The site on this glyoxalase-like domain-containing protein from Actinomycetes poses a mixed chemical problem. Its strands display aromatic and aliphatic side chains, while the surrounding loops carry many charges and exposed backbone groups. A binder has to cover the nonpolar surface without stranding polar groups away from water.

Target sequence: MSSPVIATVVFPARNFDAGVQAWSTVFGTGPTFSSNGVERQPGDADFAVFKTADIEIGLTSLPWVDEPLVLLDTDDIEARRQELIDAGAVGLGEVADGSLAPLGTAPVTNGNPTTGIVEVPGARLAVIELANGNRLGLRQTLPEQSGRRDPR

The starting design is a helical minibinder of 75 residues: PSQDQKNFIEFIRLSRQYIKELKEEAERNGDEKALAETAAKAKAYPGAAPFYSPEIIRPGIAWLKRLIAEVRARQ

Backbone model:
């Protein structure tokens, strides 16, 4: 299994517009992409991503992101998740009120109910709580399909 | 807007299109399990947006196009 790579830190944005302005000042440019210009739907959070050469800085109004969240990239999210749990971490899953809870303590409303892994086009995501209470995101970026395959 | 912003807008448009077509298919078939699964995707996809990168968005466009083509092929 490959070592994780720190890919992103996602910050909570109590005032989203102010956060975008502040980080745009830091980087000397606006976000690489953002929720601006996308029609909002019910339940959508605001977000912006500033991609630098080495790391991404994210901002979001998503309620359960209430402290900076480090995302680690992995080639195998299932194995990496299990390794951390074996070392004393707890897998988290989204529950009915939109918060995260330890898996097995309440019904999961988003993602796999056993693992908490959320599958979306191009990626898999999970959130882990370390023994000291800090939260950590895991992200598996799915590879672009290598060459065109005849599906048969 | 930048190419990354354009790609993100396209990714979101396709994700909404995919979910809409899944919902319509499930409704036509009276398939309650498929309706529930589609509702789960409608929650999962937007909730993941703050965690995307250009390296996720670009392959995601291709994945969504294939998924939509599959839905249409079974119509």
């Amino acid at each position: 299994m490959s070592s994780p790579v720190i890919a992103t830190v996602v910050f909570p944005a109590r005032n989203f517009d102010a956060g975008v302005q502040a980080w745009s000042t830091v980087f000397g440019t606006g976000p690489t992409f953002s929720s601006n210009g996308v029609e909002r739907q019910p339940g959508d959070a605001d977000f912006a991503v500033f991609k630098t050469a080495d790391i991404e800085i994210g901002l979001t109004s998503l309620p359960w992101v209430d402290e900076p969240l480090v995302l680690l990239d992995t080639d195998d999210i299932e194995a990496r998740r299990q390794e951390l749990i074996d070392a004393g971490a707890v897998g988290l899953g989204e529950v009915a009120d939109g918060s995260l809870a330890p898996l097995g303590t309440a019904p999961v409303t988003n993602g796999n109910p056993t693992t908490g892994i959320v599958e979306v086009p191009g990626a898999r995501l999970a959130v882990i709580e370390l023994a000291n209470g800090n939260r950590l995101g895991l992200r598996q970026t799915l590879p672009e399909q290598s060459g065109r395959r005849d599906p048969r | 807007p930048s190419q990354d912003q354009k790609n993100f807008i396209e990714f979101i448009r396709l994700s909404r299109q995919y979910i809409k077509e899944l919902k319509e298919e499930a409704e036509r078939n009276g398939d309650e399990k498929a309706l529930a699964e589609t509702a789960a995707k409608a929650k999962a996809y937007p909730g993941a947006a703050p965690f995307y990168s250009p390296e996720i968005i670009r392959p995601g466009i291709a994945w969504l196009k294939r998924l939509i083509a599959e839905v249409r092929a079974r119509q």

All structures and effects described here are model-based predictions, and none has been tested by experiment. Each variant is built on and compared with the template, the best design up to that point. Replacements always refer to the binder.

## Variant 1: F51S and Y52W

Following F51S and Y52W, predicted binding is reduced. Binder Phe51, in helix 2, sits in a pocket formed by target Val10, Leu62, Trp64, Leu69, Leu71 and Leu125. Serine hydrogen-bonds to target Arg139 but reaches only Leu71 of that lining. In the adjoining binder loop, Trp52 adds contact with target Phe47. The emptied pocket is the likelier cause, although the replacements are not separated.

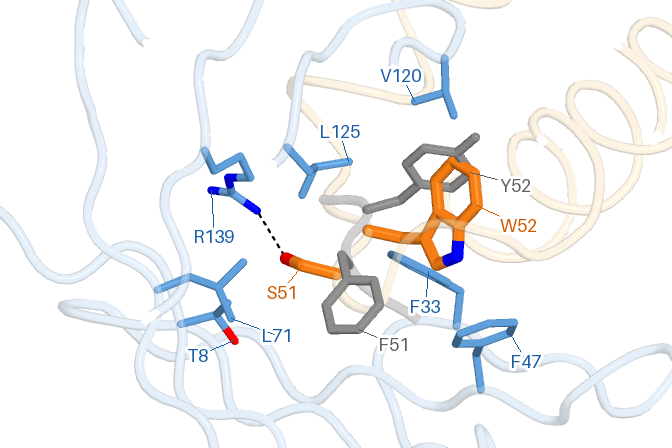
F51S and Y52W, with old side chains in gray, new ones in orange and target residues, including Phe33, Phe47, Leu71 and Arg139, in blue. Throughout, dashed lines are the polar contacts of just the one model drawn; the text counts only contacts that most of the models share.

## Variant 2: A49K and E55L

Together, A49K and E55L push modelled binding downward. Binder Lys49 gives up alanine's contact with target Phe47 and pairs with target Glu94, which loses its salt bridge to binder Lys43. In helix 3, Leu55 forfeits the salt bridge to target Lys51 and only grazes target Thr141. Either exchange could account for the decline.

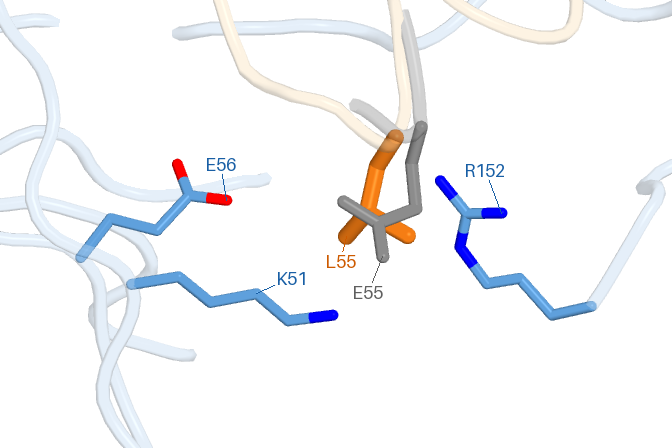
E55L beside target Lys51, Glu56 and Arg152.

## Variant 3: S2Y and K43Y

For S2Y with K43Y, the computed effect on binding is unfavorable. Near the binder's N-terminus, Ser2 hydrogen-bonds to the backbone of target Thr32, whereas tyrosine finds no lasting partner. In helix 2, Tyr43 replaces lysine's salt bridge to target Glu94 with a hydrogen bond and surface contact. Both original polar interactions may be worth more than the added rings.

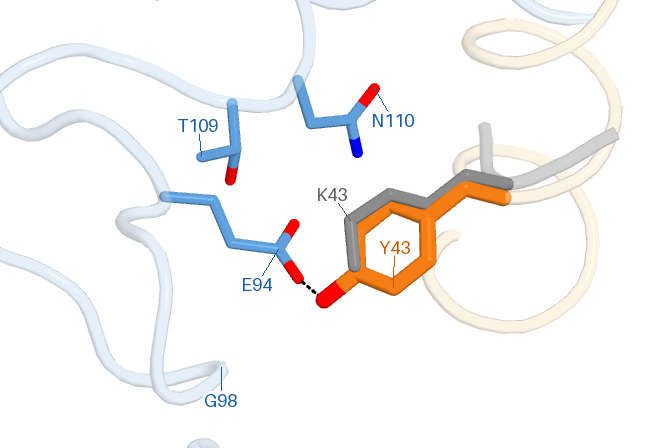
K43Y near target Glu94, Thr109 and Asn110.

## Variant 4: F51Y and I57L

In the model, the F51Y and I57L variant looks like a worse binder than the template. Binder Tyr51 stays against target Trp64, Leu71 and Leu125 but loses Val10, Leu62 and Leu69. Leu57, in helix 3, preserves isoleucine's contact with target Phe33. This suggests that the nonpolar pocket accommodates a hydroxyl poorly, though I57L may contribute.

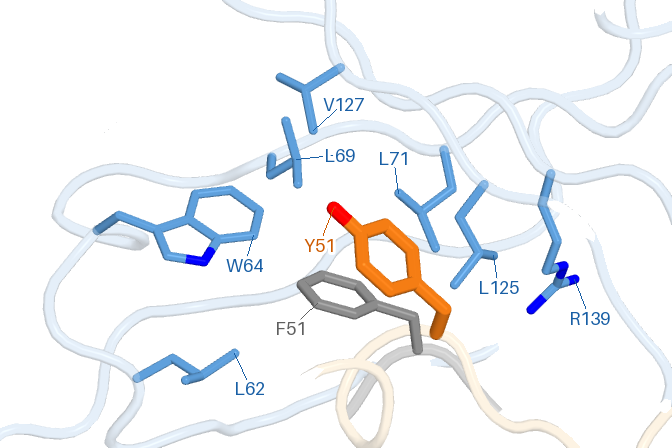
F51Y among target Leu62, Trp64, Leu69, Leu71 and Leu125.

## Variant 5: F11L

If F11L is engineered into the binder, the target is predicted to find it a tighter partner. Phe11, in helix 1, rests against target Pro121, which leucine only brushes. Binder Tyr52 gains a hydrogen bond to that proline's backbone, and binder Phe51 trades target Leu69 for Val65. The smaller side chain may let its neighbors settle more favorably. F11L enters the template.

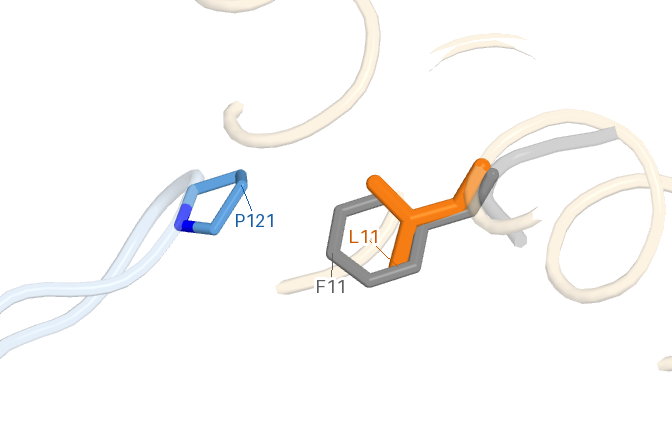
F11L next to target Pro121.

## Variant 6: P50K

Following P50K, computed binding is greatly reduced. Pro50, in the binder's helix 2, lies against target Phe47 and Thr60 at the pocket's edge. Lysine keeps Phe47 and exchanges Thr60 for Leu62, while binder Phe8 and Phe51 lose target Phe47 and Val65, respectively. A charge on this largely nonpolar surface and the loss of proline's rigidity are both plausible costs.

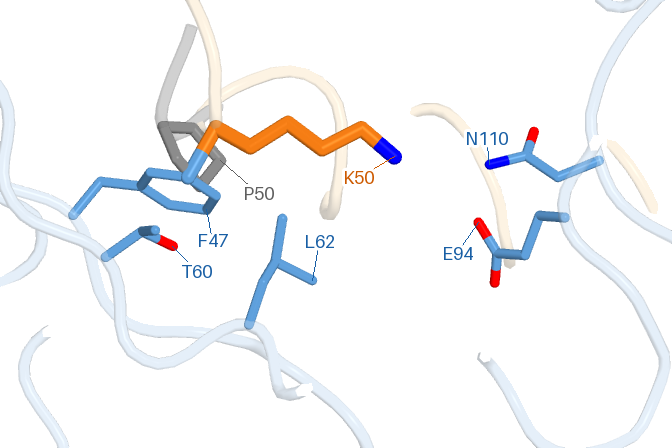
P50K with target Phe47, Thr60 and Leu62.

## Variant 7: P50F

P50F pushes predicted binding sharply downward. The new ring leaves target Phe47 and Thr60 for Leu62 and Trp64, and binder Phe51 loses its own contact with Leu62. Since an uncharged replacement also fares badly, the position probably depends on proline's compact shape or backbone constraint.

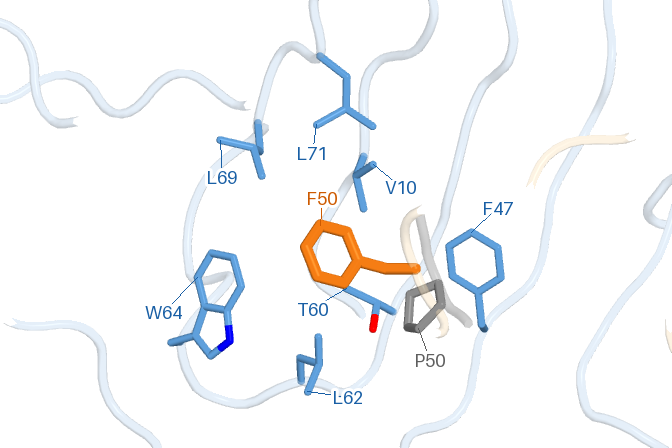
P50F with target Phe47, Thr60, Leu62 and Trp64.

## Variant 8: L11K

When L11K is evaluated for its effect on binding, the prediction is strongly unfavorable. Binder Leu11 lies at the fringe of the interface near target Pro121. The lysine variant cannot be placed reliably on the target, so contacts offer no explanation. One possibility is that a charge here disturbs the packing of the binder's own helices.

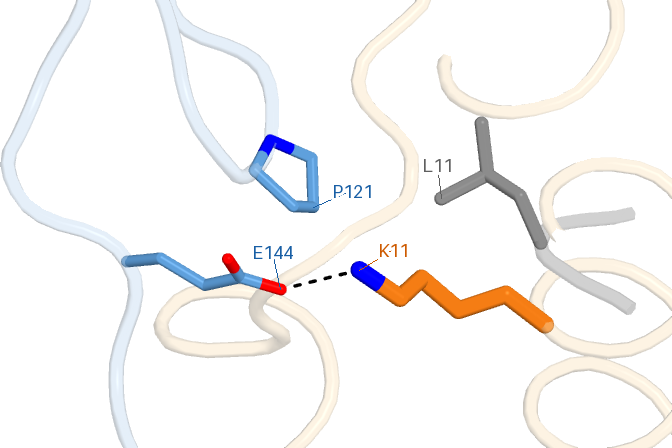
L11K shown with target Pro121 and Glu144.

## Variant 9: A49M

The A49M variant looks, by prediction, like neither a better nor a worse binder than the template. Alanine and methionine at this helix 2 position both meet target Phe47. There appears to be room for a longer nonpolar side chain, but methionine finds no additional partner and is not retained.

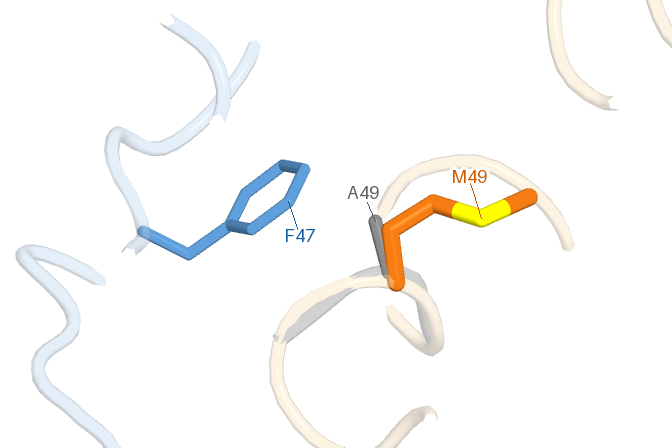
A49M beside target Phe47.

## Variant 10: G60L

With G60L, the binder is expected to be a far looser partner. Gly60, in helix 3, lies just within reach of target Pro121 and Gly122. Leucine presses against Pro121, and contacts shift elsewhere: binder Ser2, Phe51 and Tyr52 lose target Thr32, Val65 and Phe33, respectively. Although other contacts form, the added bulk probably prevents the helix from seating closely against the target loop.

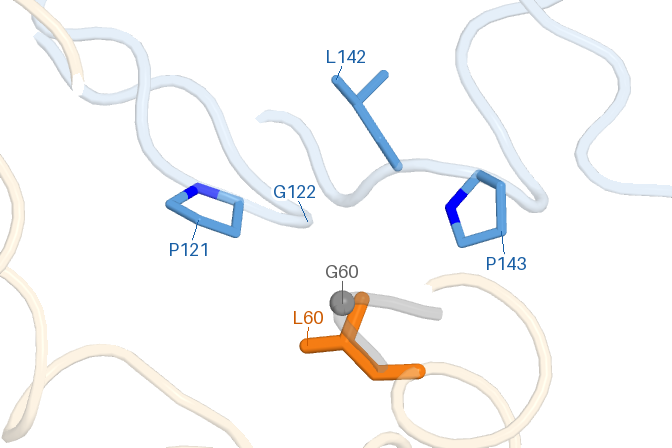
G60L facing target Pro121, Gly122, Leu142 and Pro143.

## Variant 11: W63Y

Following W63Y, modelled binding is essentially unaltered. Trp63, in the binder's helix 3, lies along target Arg148 and Arg149. Tyrosine instead touches target Pro121 and hydrogen-bonds to target Asp150. The two arrangements seem comparable in value, and the template keeps tryptophan.

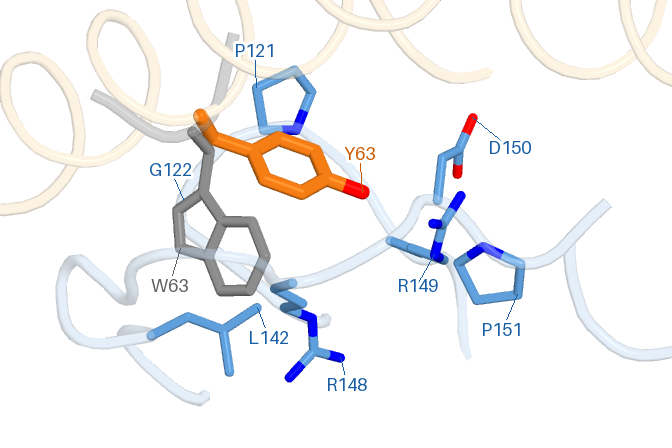
W63Y with target Pro121, Arg148, Arg149 and Asp150.

## Variant 12: P50I and W63Y

Combining P50I with W63Y drives computed binding steeply downward. Binder Ile50 contacts target Val10, Leu62 and Trp64, the very residues that binder Phe51 loses, while binder Tyr63 meets target Pro121 and Gln145. Because W63Y alone is neutral, P50I is the probable cause, perhaps by crowding the neighboring ring out of part of its pocket.

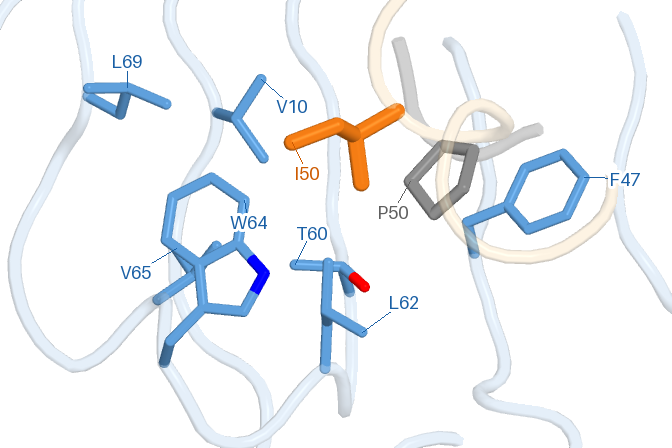
P50I among target Val10, Thr60, Leu62 and Trp64.

## Variant 13: S53T and R66E

For S53T with R66E, the predicted effect on binding is neutral. Thr53, in the loop before helix 3, makes fuller contact with target Glu56 than serine does, while binder Glu55 loses its salt bridge to target Lys51. Binder position 66 only skims the loop around target Gln145 with either charge, which may explain why the reversal is tolerated. Neither replacement is kept.

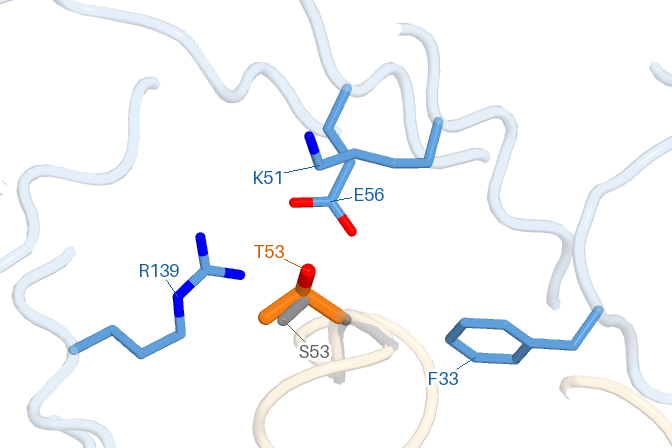
S53T near target Phe33, Lys51, Glu56 and Arg139.

## Variant 14: F8L and W63Y

The F8L and W63Y variant looks level with the template in modelled binding. In helix 1, Leu8 keeps phenylalanine's contacts with target Phe33 and Phe47 and swaps Val38 for Ser34. Binder Tyr63 again leaves the target arginines for Pro121. An aliphatic side chain appears sufficient at position 8, but the template is unchanged.

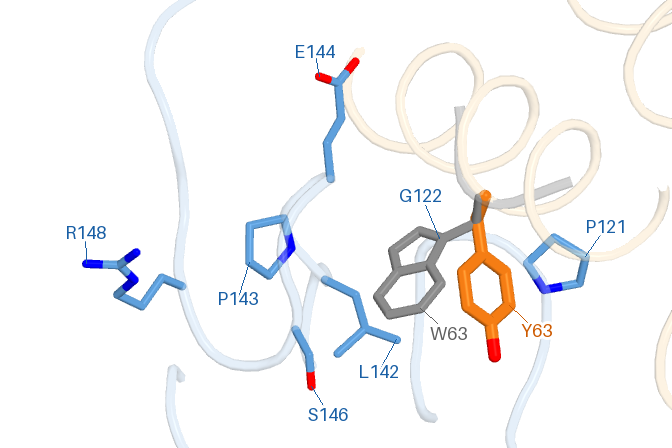
W63Y with target Pro121, Leu142 and Arg148.

## Variant 15: D4E and P59N

If D4E and P59N are introduced, the target is expected to gain a tighter partner. Glu4, in helix 1, keeps aspartate's contact with target Thr32. In helix 3, where Pro59 makes only glancing contact, asparagine hydrogen-bonds to the backbone of target Leu142 and lies against Pro143 and Glu144. Binder Glu55 loses both its salt bridge to target Lys51 and its proximity to the like-charged target Glu56, and binder Tyr52 loses its bond to target Pro121.

The new hydrogen bond and the removal of a helical proline may outweigh the losses, but neither replacement is tested alone. Both enter the template.

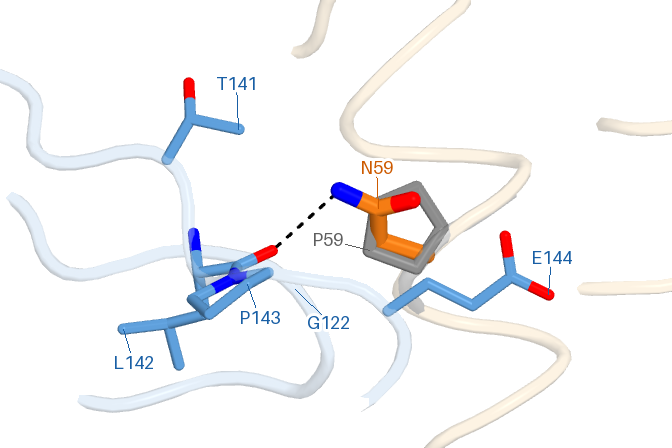
P59N beside target Leu142, Pro143 and Glu144.

## Variant 16: F51M

Following F51M, predicted binding is reduced. Binder Met51 retains target Trp64, Leu71 and Leu125, and its backbone still bonds to target Arg139, but Val10 and Leu62 are lost. A flexible chain presumably fills the pocket less completely than a flat ring. New contacts from binder Tyr18 and Lys41 to target Asp150 apparently do not compensate.

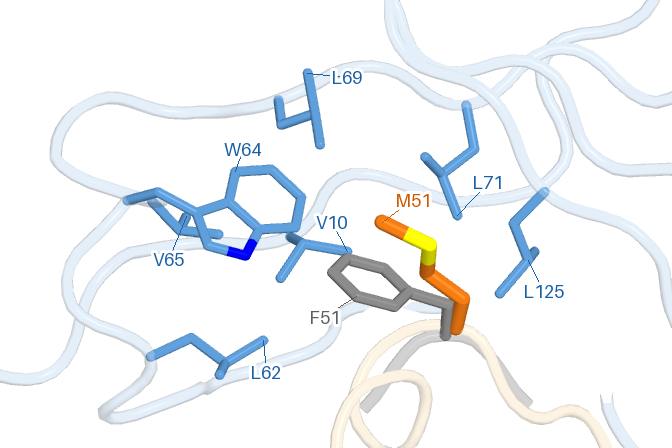
F51M among target Val10, Leu62, Trp64, Leu71 and Leu125.

## Variant 17: I12L and E70Q

I12L and E70Q move computed binding in neither direction. Leu12, in helix 1, meets target Val38 just as isoleucine does, and position 70 in helix 3 has no stable target partner before or after. Such conservative changes plausibly leave the interface much as it is, and neither is carried forward.

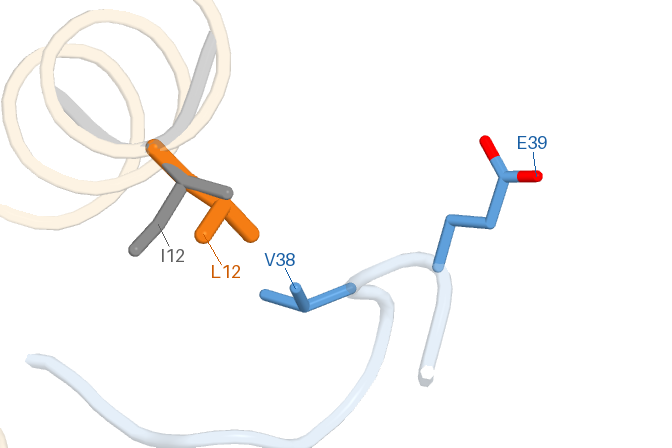
I12L next to target Val38 and Glu39.

## Variant 18: F8L and A49L

When F8L and A49L are evaluated together, the prediction for binding is favorable. Binder Leu8 again contacts target Phe33, Ser34 and Phe47, and binder Leu49, like alanine, meets Phe47. Binder Tyr52 loses target Phe33 but regains its bond to the Pro121 backbone, while binder Trp63 adds target Leu142 and Ser146.

Shrinking one side chain and enlarging the other may improve the fit around target Phe47. A49L is never tested alone, so the gain belongs to the pair, and both are retained.

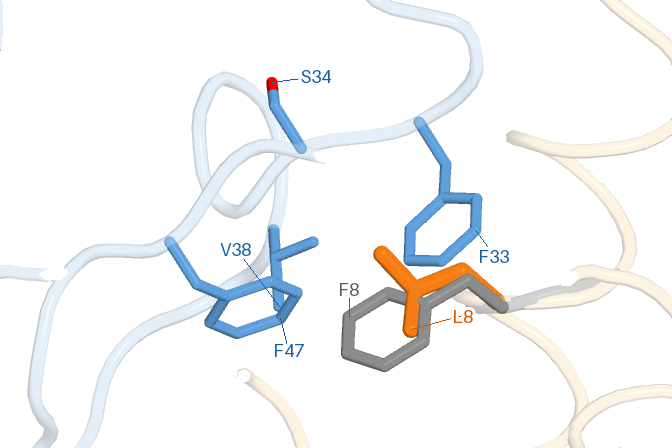
F8L with target Phe33, Ser34, Val38 and Phe47.

## The final design

Variant 18 is the best design overall. It carries D4E, F8L, F11L, A49L and P59N, and is predicted to bind far better than the starting design, with a confidently modelled interface.

Final sequence: PSQEQKNLIELIRLSRQYIKELKEEAERNGDEKALAETAAKAKAYPGALPFYSPEIIRNGIAWLKRLIAEVRARQ

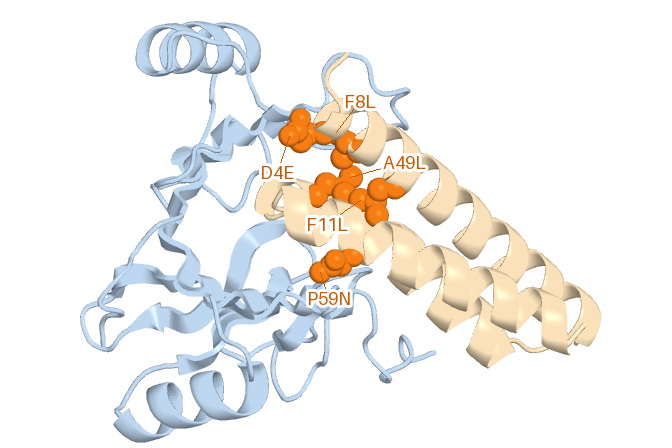
The final complex, with the target in pale blue, the binder in pale orange and side chains that differ from the start as orange spheres.

## What the target wants from a binder

The predictions favor a nonpolar center built on binder Pro50 and Phe51, with proline against target Phe47 and Thr60 and the phenyl ring in the pocket around target Trp64 and Leu71. Leucines at binder positions 8 and 49 are favored as a pair around target Phe47. Near target Pro121, leucine is preferred at binder position 11 and glycine at 60.

At the polar rim, the favored design combines Glu4 with Asn59, which bonds to the target backbone. It also preserves the hydrogen bond from binder Ser2 to target Thr32 and the salt bridge from binder Lys43 to target Glu94, although the evidence for all four comes from paired replacements. Binder position 63 accepts tryptophan or tyrosine, and positions 12, 53, 66 and 70 tolerate the changes tried.

The predictions argue against lysine, phenylalanine or isoleucine at position 50, a smaller, more flexible or more polar side chain at 51, bulk at 60 and a positive charge at 11.